The surface we are looking at has two parts: a helical stretch, where hydrophobic side chains sit beside a lysine and an arginine, and a neighbouring patch of loops and strands with a proline and a glutamate. It belongs to our target, an FMN-dependent NADH-azoreductase from Hexacorallia, and the binder covering it is a helical minibinder of 90 residues.

Here is the target: MARLFSLRNTRLLLKRTSNIPLFKHVGGIRSCSYISAFPGEVKSSDDLRKTEKRVQILHLNCSGSDEKSWTGIASKAFFKSYKEANPNHVIQEVNLWDKELLQYNLSHVASKMRMVTGQEIPGDRENITLVETMIKTLFSADKLVVSSPMWNFSIPYVLKQYIDCIVQPGLTFQETTTGPKGLVTGRPLLLVTSSGGDYTKEDMTKLDFQVPYLKVIFGFIGFTDVRHIYVNNTAHEERGQLLEYIDKAVNKEVKQF

And here is the starting binder: MSREEMIEALEEFARRDPQRLFWAVVEYYREFVENNDDIDDIIEFAERILEVLEDALDSSFGDDDEYRDALEEFIDILRKALEKLRRRRR

A model of the two together, with the target as the first chain:
């Protein structure tokens, strides 16, 4: 049986005594027979033997257009330099605008309850498998890159939809006696963002509901090493200066990411 | 968590954090069933959860239709689970 979300020895709450399908394998990934639910299969996460495993990078892309978005320009520049420095690394881009994401709602939780009580109906397994495969893809990545413009001081709704699907008790975080603990550990996160103004200035920081939120929610599930390429003042700076800034920021980050 | 701690948490979620209520029901029921072989204890626990959900439904009139629909659905699921458990006991 395929090891849902445990391909990298990550524990999924698999309990042999109850035989509950959602948590057949130990670790943060539930057991299902499915390997991938995303277009463009995620590369296999085999044994940790270095000669047989290539580093996997997942890029969650929320940009509208690479050529017209400063976020897209910066992320494209980053991956161009990254690939040149790391030709053996595998990069999978998921454009969240091109995905039909699950409308995560309380009916998905009902599917879980029906399965836990032995009352599965048609569609329940597919709903749960879709979410668990998204989480498996996240766990299979050695590094995560999230590119997102600032919309309405915050994130685009498709990124929030992705977050709501993958932030799952028992899979990406677990409750403990001292509070919740993230399970998606040991991986750096690179945020690539842009904005017309500079939201790092003291009088503007209170208006930023994008980067602080992203740091909180990804930190909540275990991303404690967070790096950031921030292209600011895009409404005020000349294009050449912004491109020069991006080149410097990208080159610095590729060396350390 | 003890059974009483689980029920108290569910009651608190029903009052203050309805989104977490349904997640907690799934996780607490699963955990209790996995760690308890006594069918009478499982029935009692399921009955306590059902009471929490029924009380939440009674107090939610005029609220979000999706929340009320989920309460009704979970109540139905638990009633059916109880029917199965009671038949196994007999």
């Amino acid at each position: 049986m395929a090891r849902l979300f445990s391909l990298r020895n990550t524990r999924l709450l698999l309990k042999r005594t109850s035989n509950i399908p959602l948590f057949k394998h130990v670790g943060g990934i539930r057991s299902c027979s499915y390997i991938s639910a995303f277009p463009g299969e995620v590369k296999s996460s085999d044994d940790l033997r270095k000669t047989e495993k290539r580093v996997q990078i997942l890029h969650l892309n929320c940009s509208g257009s690479d050529e017209k978005s400063w976020t897209g320009i910066a992320s494209k520049a980053f991956f161009k330099s990254y690939k040149e420095a790391n030709p053996n690394h595998v990069i999978q881009e998921v454009n969240l605008w091109d995905k039909e994401l699950l409308q995560y709602n309380l009916s998905h939780v009902a599917s879980k309850m029906r399965m836990v009580t032995g009352q599965e109906i048609p569609g329940d397994r597919e709903n749960i498998t879709l979410v668990e495969t998204m989480i498996k893809t996240l766990f299979s990545a050695d590094k995560l890159v999230v590119s997102s413009p600032m919309w309405n001081f915050s994130i685009p709704y498709v990124l929030k939809q992705y977050i709501d699907c993958i932030v799952q008790p028992g899979l990406t975080f677990q409750e403990t006696t001292t509070g919740p603990k993230g399970l998606v550990t040991g991986r750096p996160l690179l945020l690539v963002t842009s904005s017309g103004g500079d939201y790092t200035k003291e009088d503007m920081t209170k208006l930023d509901f994008q980067v602080p939120y992203l740091k909180v929610i990804f930190g909540f599930i275990g991303f404690t090493d967070v790096r950031h390429i921030y292209v600011n003042n895009t409404a005020h700076e000349e294009r050449g200066q912004l491109l020069e800034y991006i080149d410097k920021a990208v080159n610095k980050e590729v060396k350390q990411f | 968590m003890s059974r009483e701690e689980m029920i108290e948490a569910l009651e608190e979620f029903a009052r203050r954090d309805p989104q977490r209520l349904f997640w907690a029901v799934v996780e607490y029921y699963r955990e209790f069933v996995e760690n308890n072989d006594d069918i009478d204890d499982i029935i009692e626990f399921a009955e306590r959860i059902l009471e929490v959900l029924e009380d939440a439904l009674d107090s939610s009139f005029g609220d979000d239709d999706e929340y009320r629909d989920a309460l009704e659905e979970f109540i139905d699921i638990l009633r059916k689970a109880l029917e199965k458990l009671r038949r196994r006991r007999r």

Every structure and every effect on binding described here is predicted by computation, not measured. At the outset, binder helices 2 and 4 lie against the target's Leu106, Val109 and Met113, while binder Arg20 forms a salt bridge with target Glu175. Each design is made from, and compared with, the best so far, which we call the template.

## Design 1: positions 25 and 77

We begin with Val25→Leu + Ile77→Asn, which is predicted to impair binding severely. In the template, Val25 on helix 2 and Ile77 on helix 4 both rest against target Met113, and Ile77 also meets target Arg114, Thr117 and Gln119. The model cannot place the new binder reliably, so we have no new contacts to read. A polar asparagine may suit this hydrophobic spot poorly, but either substitution could be responsible. We keep the starting binder.

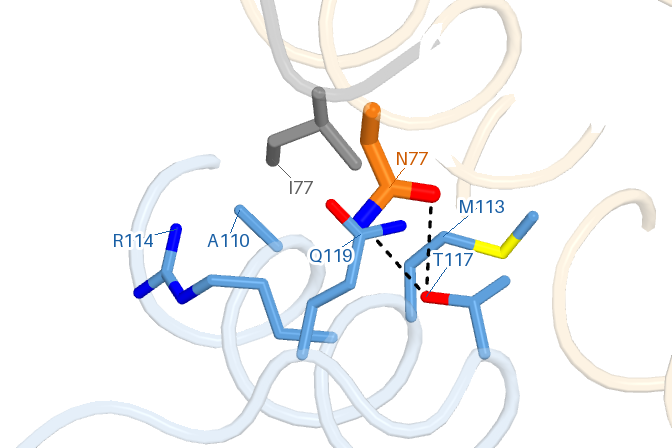
Ile77→Asn, with the old side chain in gray, the new one in orange, and target residues including Met113, Arg114 and Thr117 in blue. Only one of the repeated predictions is pictured each time, with dashes for its possible hydrogen bonds; the description keeps to bonds found in a majority of the models.

## Design 2: positions 23 and 26

With Trp23→Met + Val26→Pro, both on helix 2, the binder is more likely to bind, by the model. The tryptophan spans target Tyr104, Val109 and Pro169, whereas the slimmer methionine lies against Gln168 and Pro169. Proline keeps valine's contacts with target Lys112 and Met113. The binder shifts, bringing its Glu27 to target Pro169 and its Met1 and Tyr28 to target Glu175, though a few other contacts go. Fuller coverage of that patch may explain the gain, and the pair enters the template together.

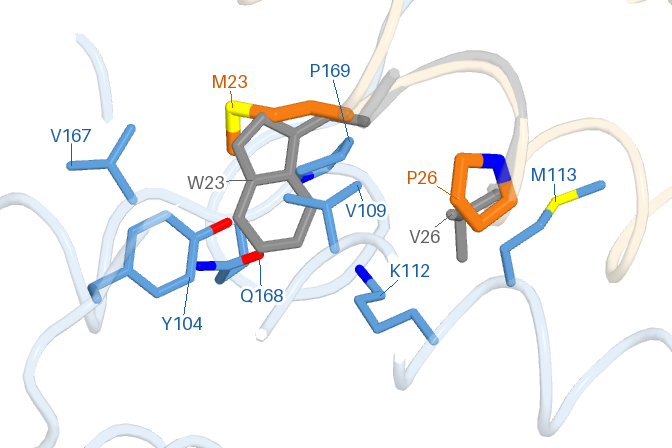
Trp23→Met + Val26→Pro near target Lys112, Met113, Gln168 and Pro169, with the old binder laid onto the new pose.

## Design 3: positions 24 and 80

Next, Ala24→Asn + Lys80→Asn is predicted to improve binding. On helix 2, Ala24 has no lasting contact, but asparagine reaches target Pro169 and hydrogen-bonds to Glu175. On helix 4, Lys80 only grazes target Gln119, while Asn80 hydrogen-bonds to it. Short amides seem well matched to these polar partners, although we cannot divide the credit. Both are carried forward.

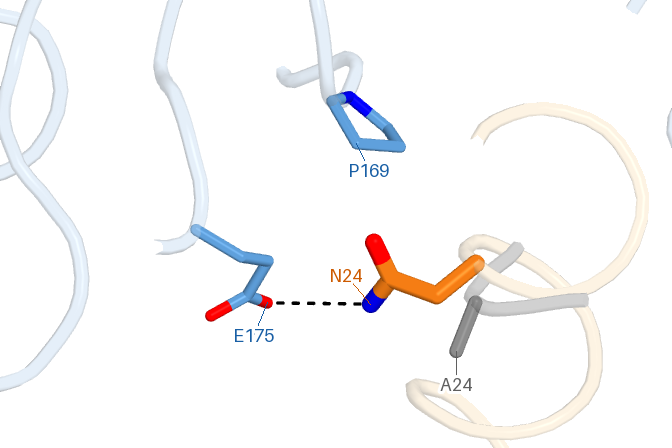
Ala24→Asn beside target Pro169 and Glu175.

## Design 4: positions 22 and 24

Phe22→Trp + Asn24→Tyr makes the binder much less likely to bind, by the model. Tryptophan still meets target Leu106, and tyrosine still hydrogen-bonds to target Glu175, but it loses asparagine's contact with Pro169. Binder Glu5, Phe13 and Glu66 also lose contacts. Perhaps the extra bulk on helix 2 displaces the binder, a cost that keeping a hydrogen bond cannot cover. The template stands.

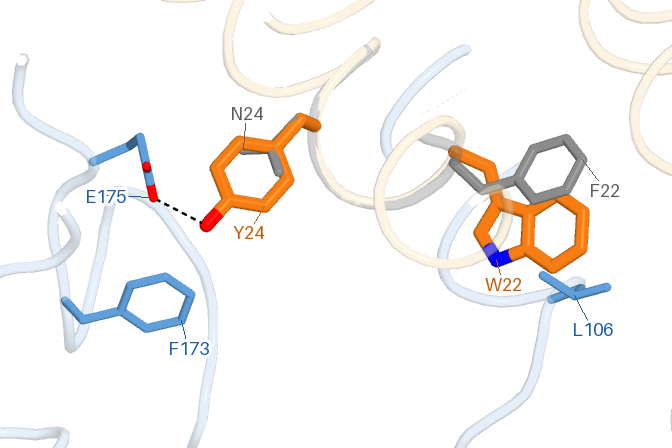
Phe22→Trp + Asn24→Tyr with target Leu106, Phe173 and Glu175, the old binder overlaid on the new pose.

## Design 5: positions 25 and 31

For Val25→Trp + Glu31→Trp, the prediction is greatly impaired binding. These helix 2 positions keep their partners: 25 stays against target Met113, and 31 only brushes target Gln174 before and after. The binder moves, possibly to accommodate the large rings, but the contacts do not explain the loss. Neither substitution is kept.

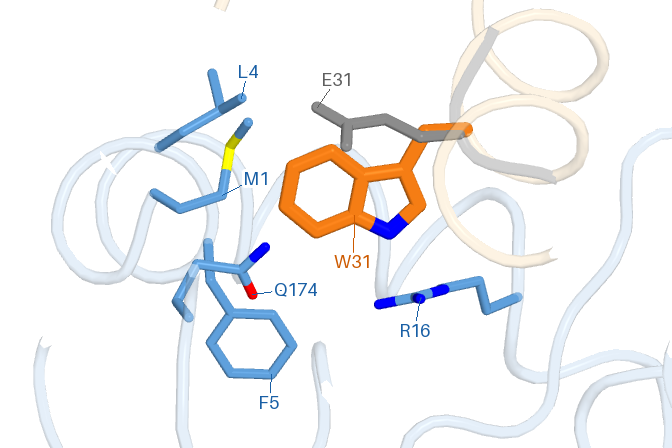
Glu31→Trp with target Leu4, Phe5 and Gln174, the old binder overlaid on the new pose.

## Design 6: positions 25 and 26

Val25→Leu + Pro26→Val is predicted to impair binding. Both positions still meet target Met113, and 26 still meets Lys112. Elsewhere, binder Met23 and Tyr29 gain contacts, but Phe13 leaves target Glu175 and Asn24 loses its hydrogen bond to it. Proline restricts the backbone and may help orient helix 2, though leucine could equally be at fault. We retain Val25 and Pro26.

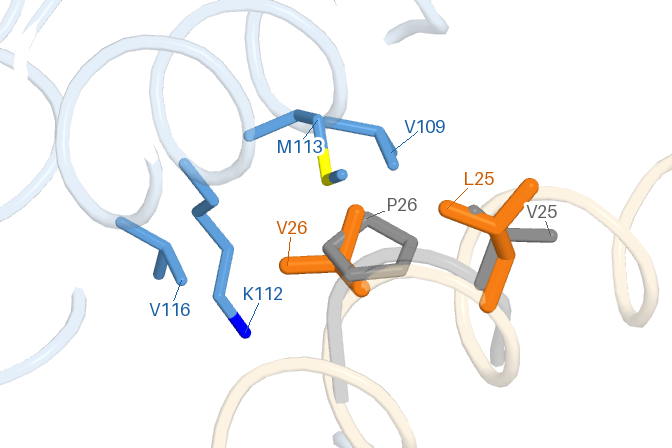
Val25→Leu + Pro26→Val with target Val109, Lys112, Met113 and Val116, the old binder overlaid on the new pose.

## Design 7: positions 19 and 29

By the model, Gln19→His + Tyr29→Arg leaves the binder far less likely to bind. In the template's helix 2, Gln19 skims target Tyr104 and Leu106, while Tyr29 lies against target Val116 and Thr117. No dependable pose emerges for the new design. Replacing a ring with a charge beside valine is a plausible cost, but it is not tested alone. We drop both substitutions.

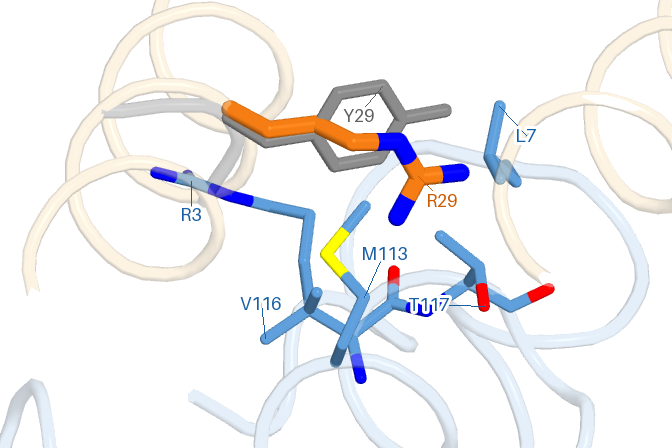
Tyr29→Arg near target Met113, Val116 and Thr117, with the variant laid onto the template's pose.

## Design 8: position 27

Glu27→Val leaves predicted binding essentially unchanged. Glutamate on helix 2 touches target Pro169 and Gly170, and valine keeps only Pro169. The negative charge therefore seems dispensable, but with nothing gained, Glu27 stays.

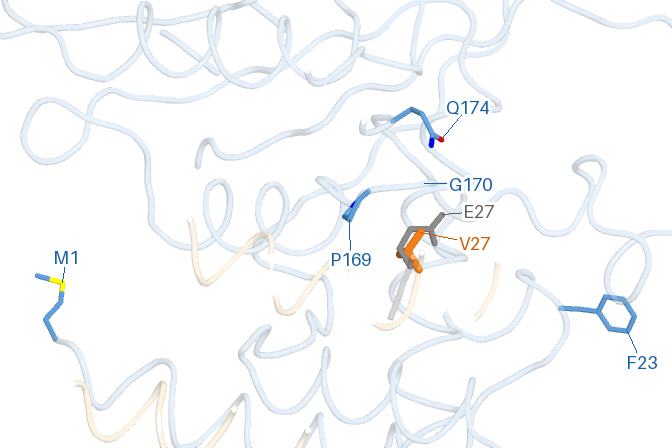
Glu27→Val beside target Pro169, Gly170 and Gln174.

## Design 9: positions 34 and 88

After Glu34→Asp + Arg88→Ala, the binder is about as likely to bind, by the model. Shortening the acid on helix 2 reduces its contact with target Lys24 to a graze, and position 88 on helix 4 has no stable contact either way. Neither appears to contribute much, and the template is unchanged.

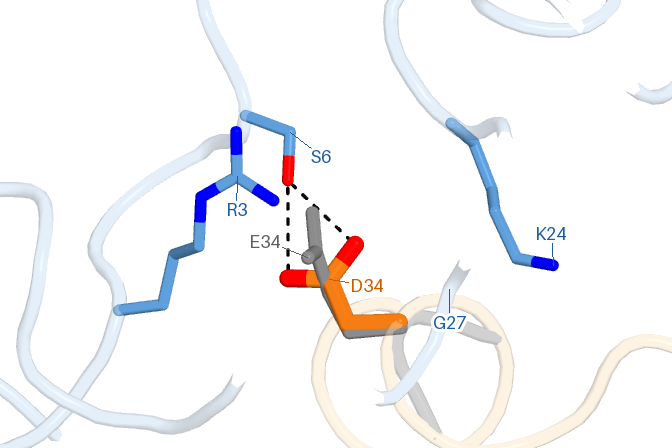
Glu34→Asp near target Arg3, Ser6 and Lys24, the old binder overlaid on the new pose.

## Design 10: position 30

Arg30→Leu is predicted neither to improve nor to impair binding. From helix 2, arginine meets target Arg3, Phe23 and Val116, while leucine meets Leu7 and Val116. Either side chain can offer hydrocarbon to that valine, which may be enough. We keep arginine.

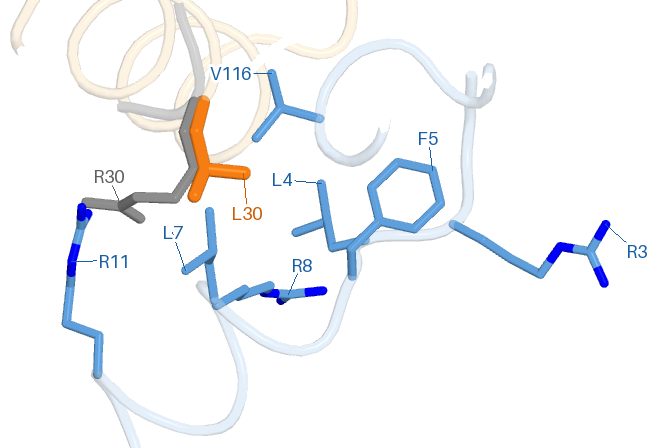
Arg30→Leu among target Arg3, Leu7 and Val116.

## Design 11: positions 33 and 73

Val33→Leu + Glu73→Val makes no clear difference to predicted binding. On helix 2, Val33 has no persistent contact, and leucine just reaches target Leu22 and Val116. On helix 4, valine gives up Glu73's salt bridge with target Arg114 and only brushes Ala110. The bridge seems inessential, unless the two substitutions offset each other. Neither is adopted.

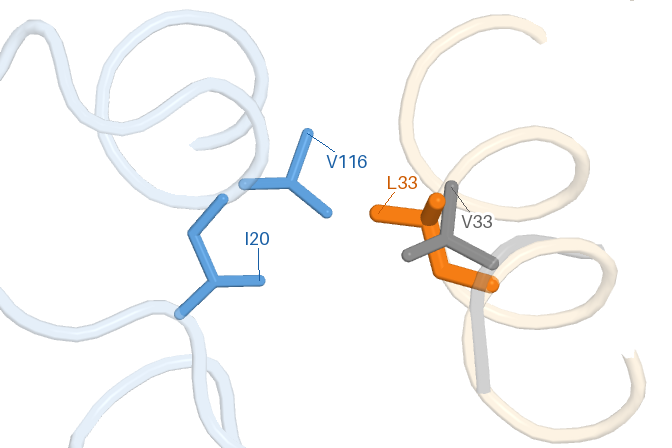
Val33→Leu near target Ile20 and Val116, the old binder overlaid on the new pose.

## Design 12: position 33

With Val33→Thr, the model finds binding about as likely as before. Neither residue holds a contact with the target, so exchanging a methyl for a hydroxyl presumably matters little here. Valine remains.

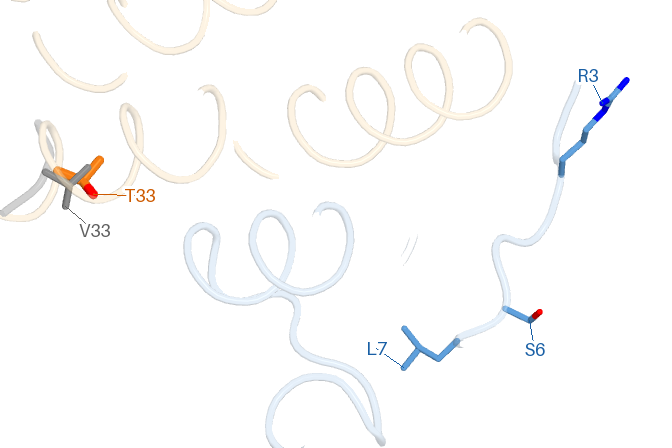
Val33→Thr with target Arg3, Ser6 and Leu7.

## Design 13: position 74

Phe74→Leu is predicted to improve binding. Phenylalanine on helix 4 covers target Val109, Ala110 and Met113, and leucine keeps Val109 and Met113. As the binder shifts, its Phe22 and Pro26 reach target Val109 and its Tyr29 regains Met113, while its Val25 leaves Met113 and its Met23 leaves target Phe173. This single substitution earns the credit, perhaps because a smaller hydrophobic side chain lets helix 2 settle onto the same surface. Leu74 joins the template.

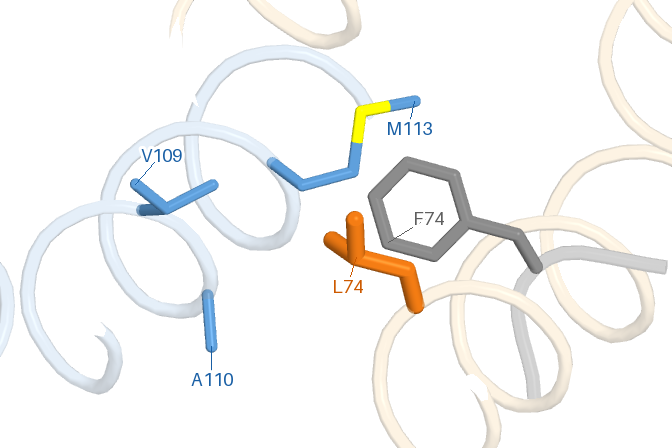
Phe74→Leu against target Val109, Ala110 and Met113.

## Design 14: positions 3 and 16

Arg3→Met + Arg16→Thr has no appreciable effect on predicted binding. Neither helix 1 position engages the target consistently, before or after, which probably explains the indifference. We leave both as arginine.

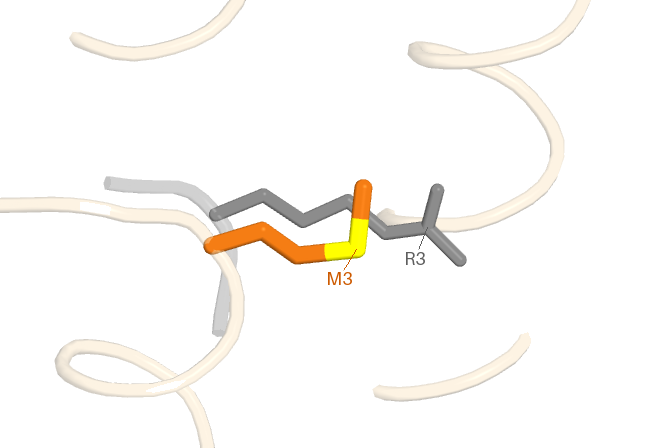
Arg3→Met on the binder, with no target residue close enough to draw.

## What the target wants

The best design overall is design 13, which carries Trp23→Met + Ala24→Asn + Val26→Pro + Phe74→Leu + Lys80→Asn. By the model, it is far more likely to bind than the starting binder, and its interface is confidently predicted.

Here is its sequence: MSREEMIEALEEFARRDPQRLFMNVPEYYREFVENNDDIDDIIEFAERILEVLEDALDSSFGDDDEYRDALEELIDILRNALEKLRRRRR

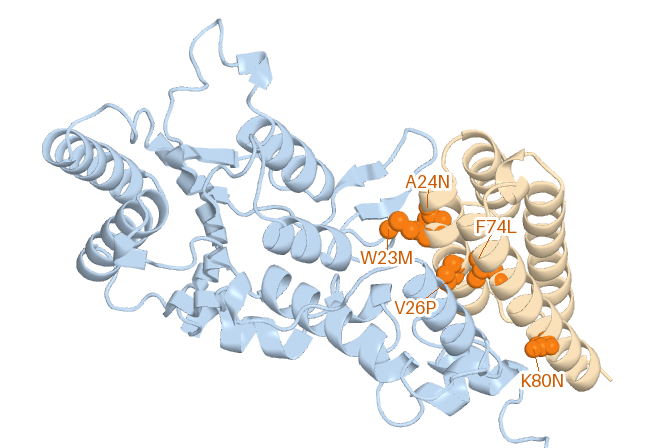
The whole final complex, with the target in pale blue, the binder in pale orange, and side chains that differ from the start as orange spheres.

The predictions favor hydrophobic cover for the target's helical stretch, from Leu106 to Thr117. Binder Phe22, Pro26, Tyr29, Leu74 and Ile77 supply much of it, with leucine preferred to phenylalanine at 74. Beside target Pro169, they favor a flexible methionine at binder position 23, introduced together with Pro26. For target Glu175 and Gln119, they favor short hydrogen-bonding side chains, the binder's Asn24 and Asn80, with its Arg20 still supplying a salt bridge to Glu175.

Binder positions 3, 16, 27, 30, 33, 34, 73 and 88 tolerate the substitutions tried, without predicted gain. The warnings all come from paired substitutions, so each is tentative: the predictions favor avoiding larger side chains at binder positions 22, 24 and 25, a return to valine at 26, a charge at 29 and a polar residue at 77.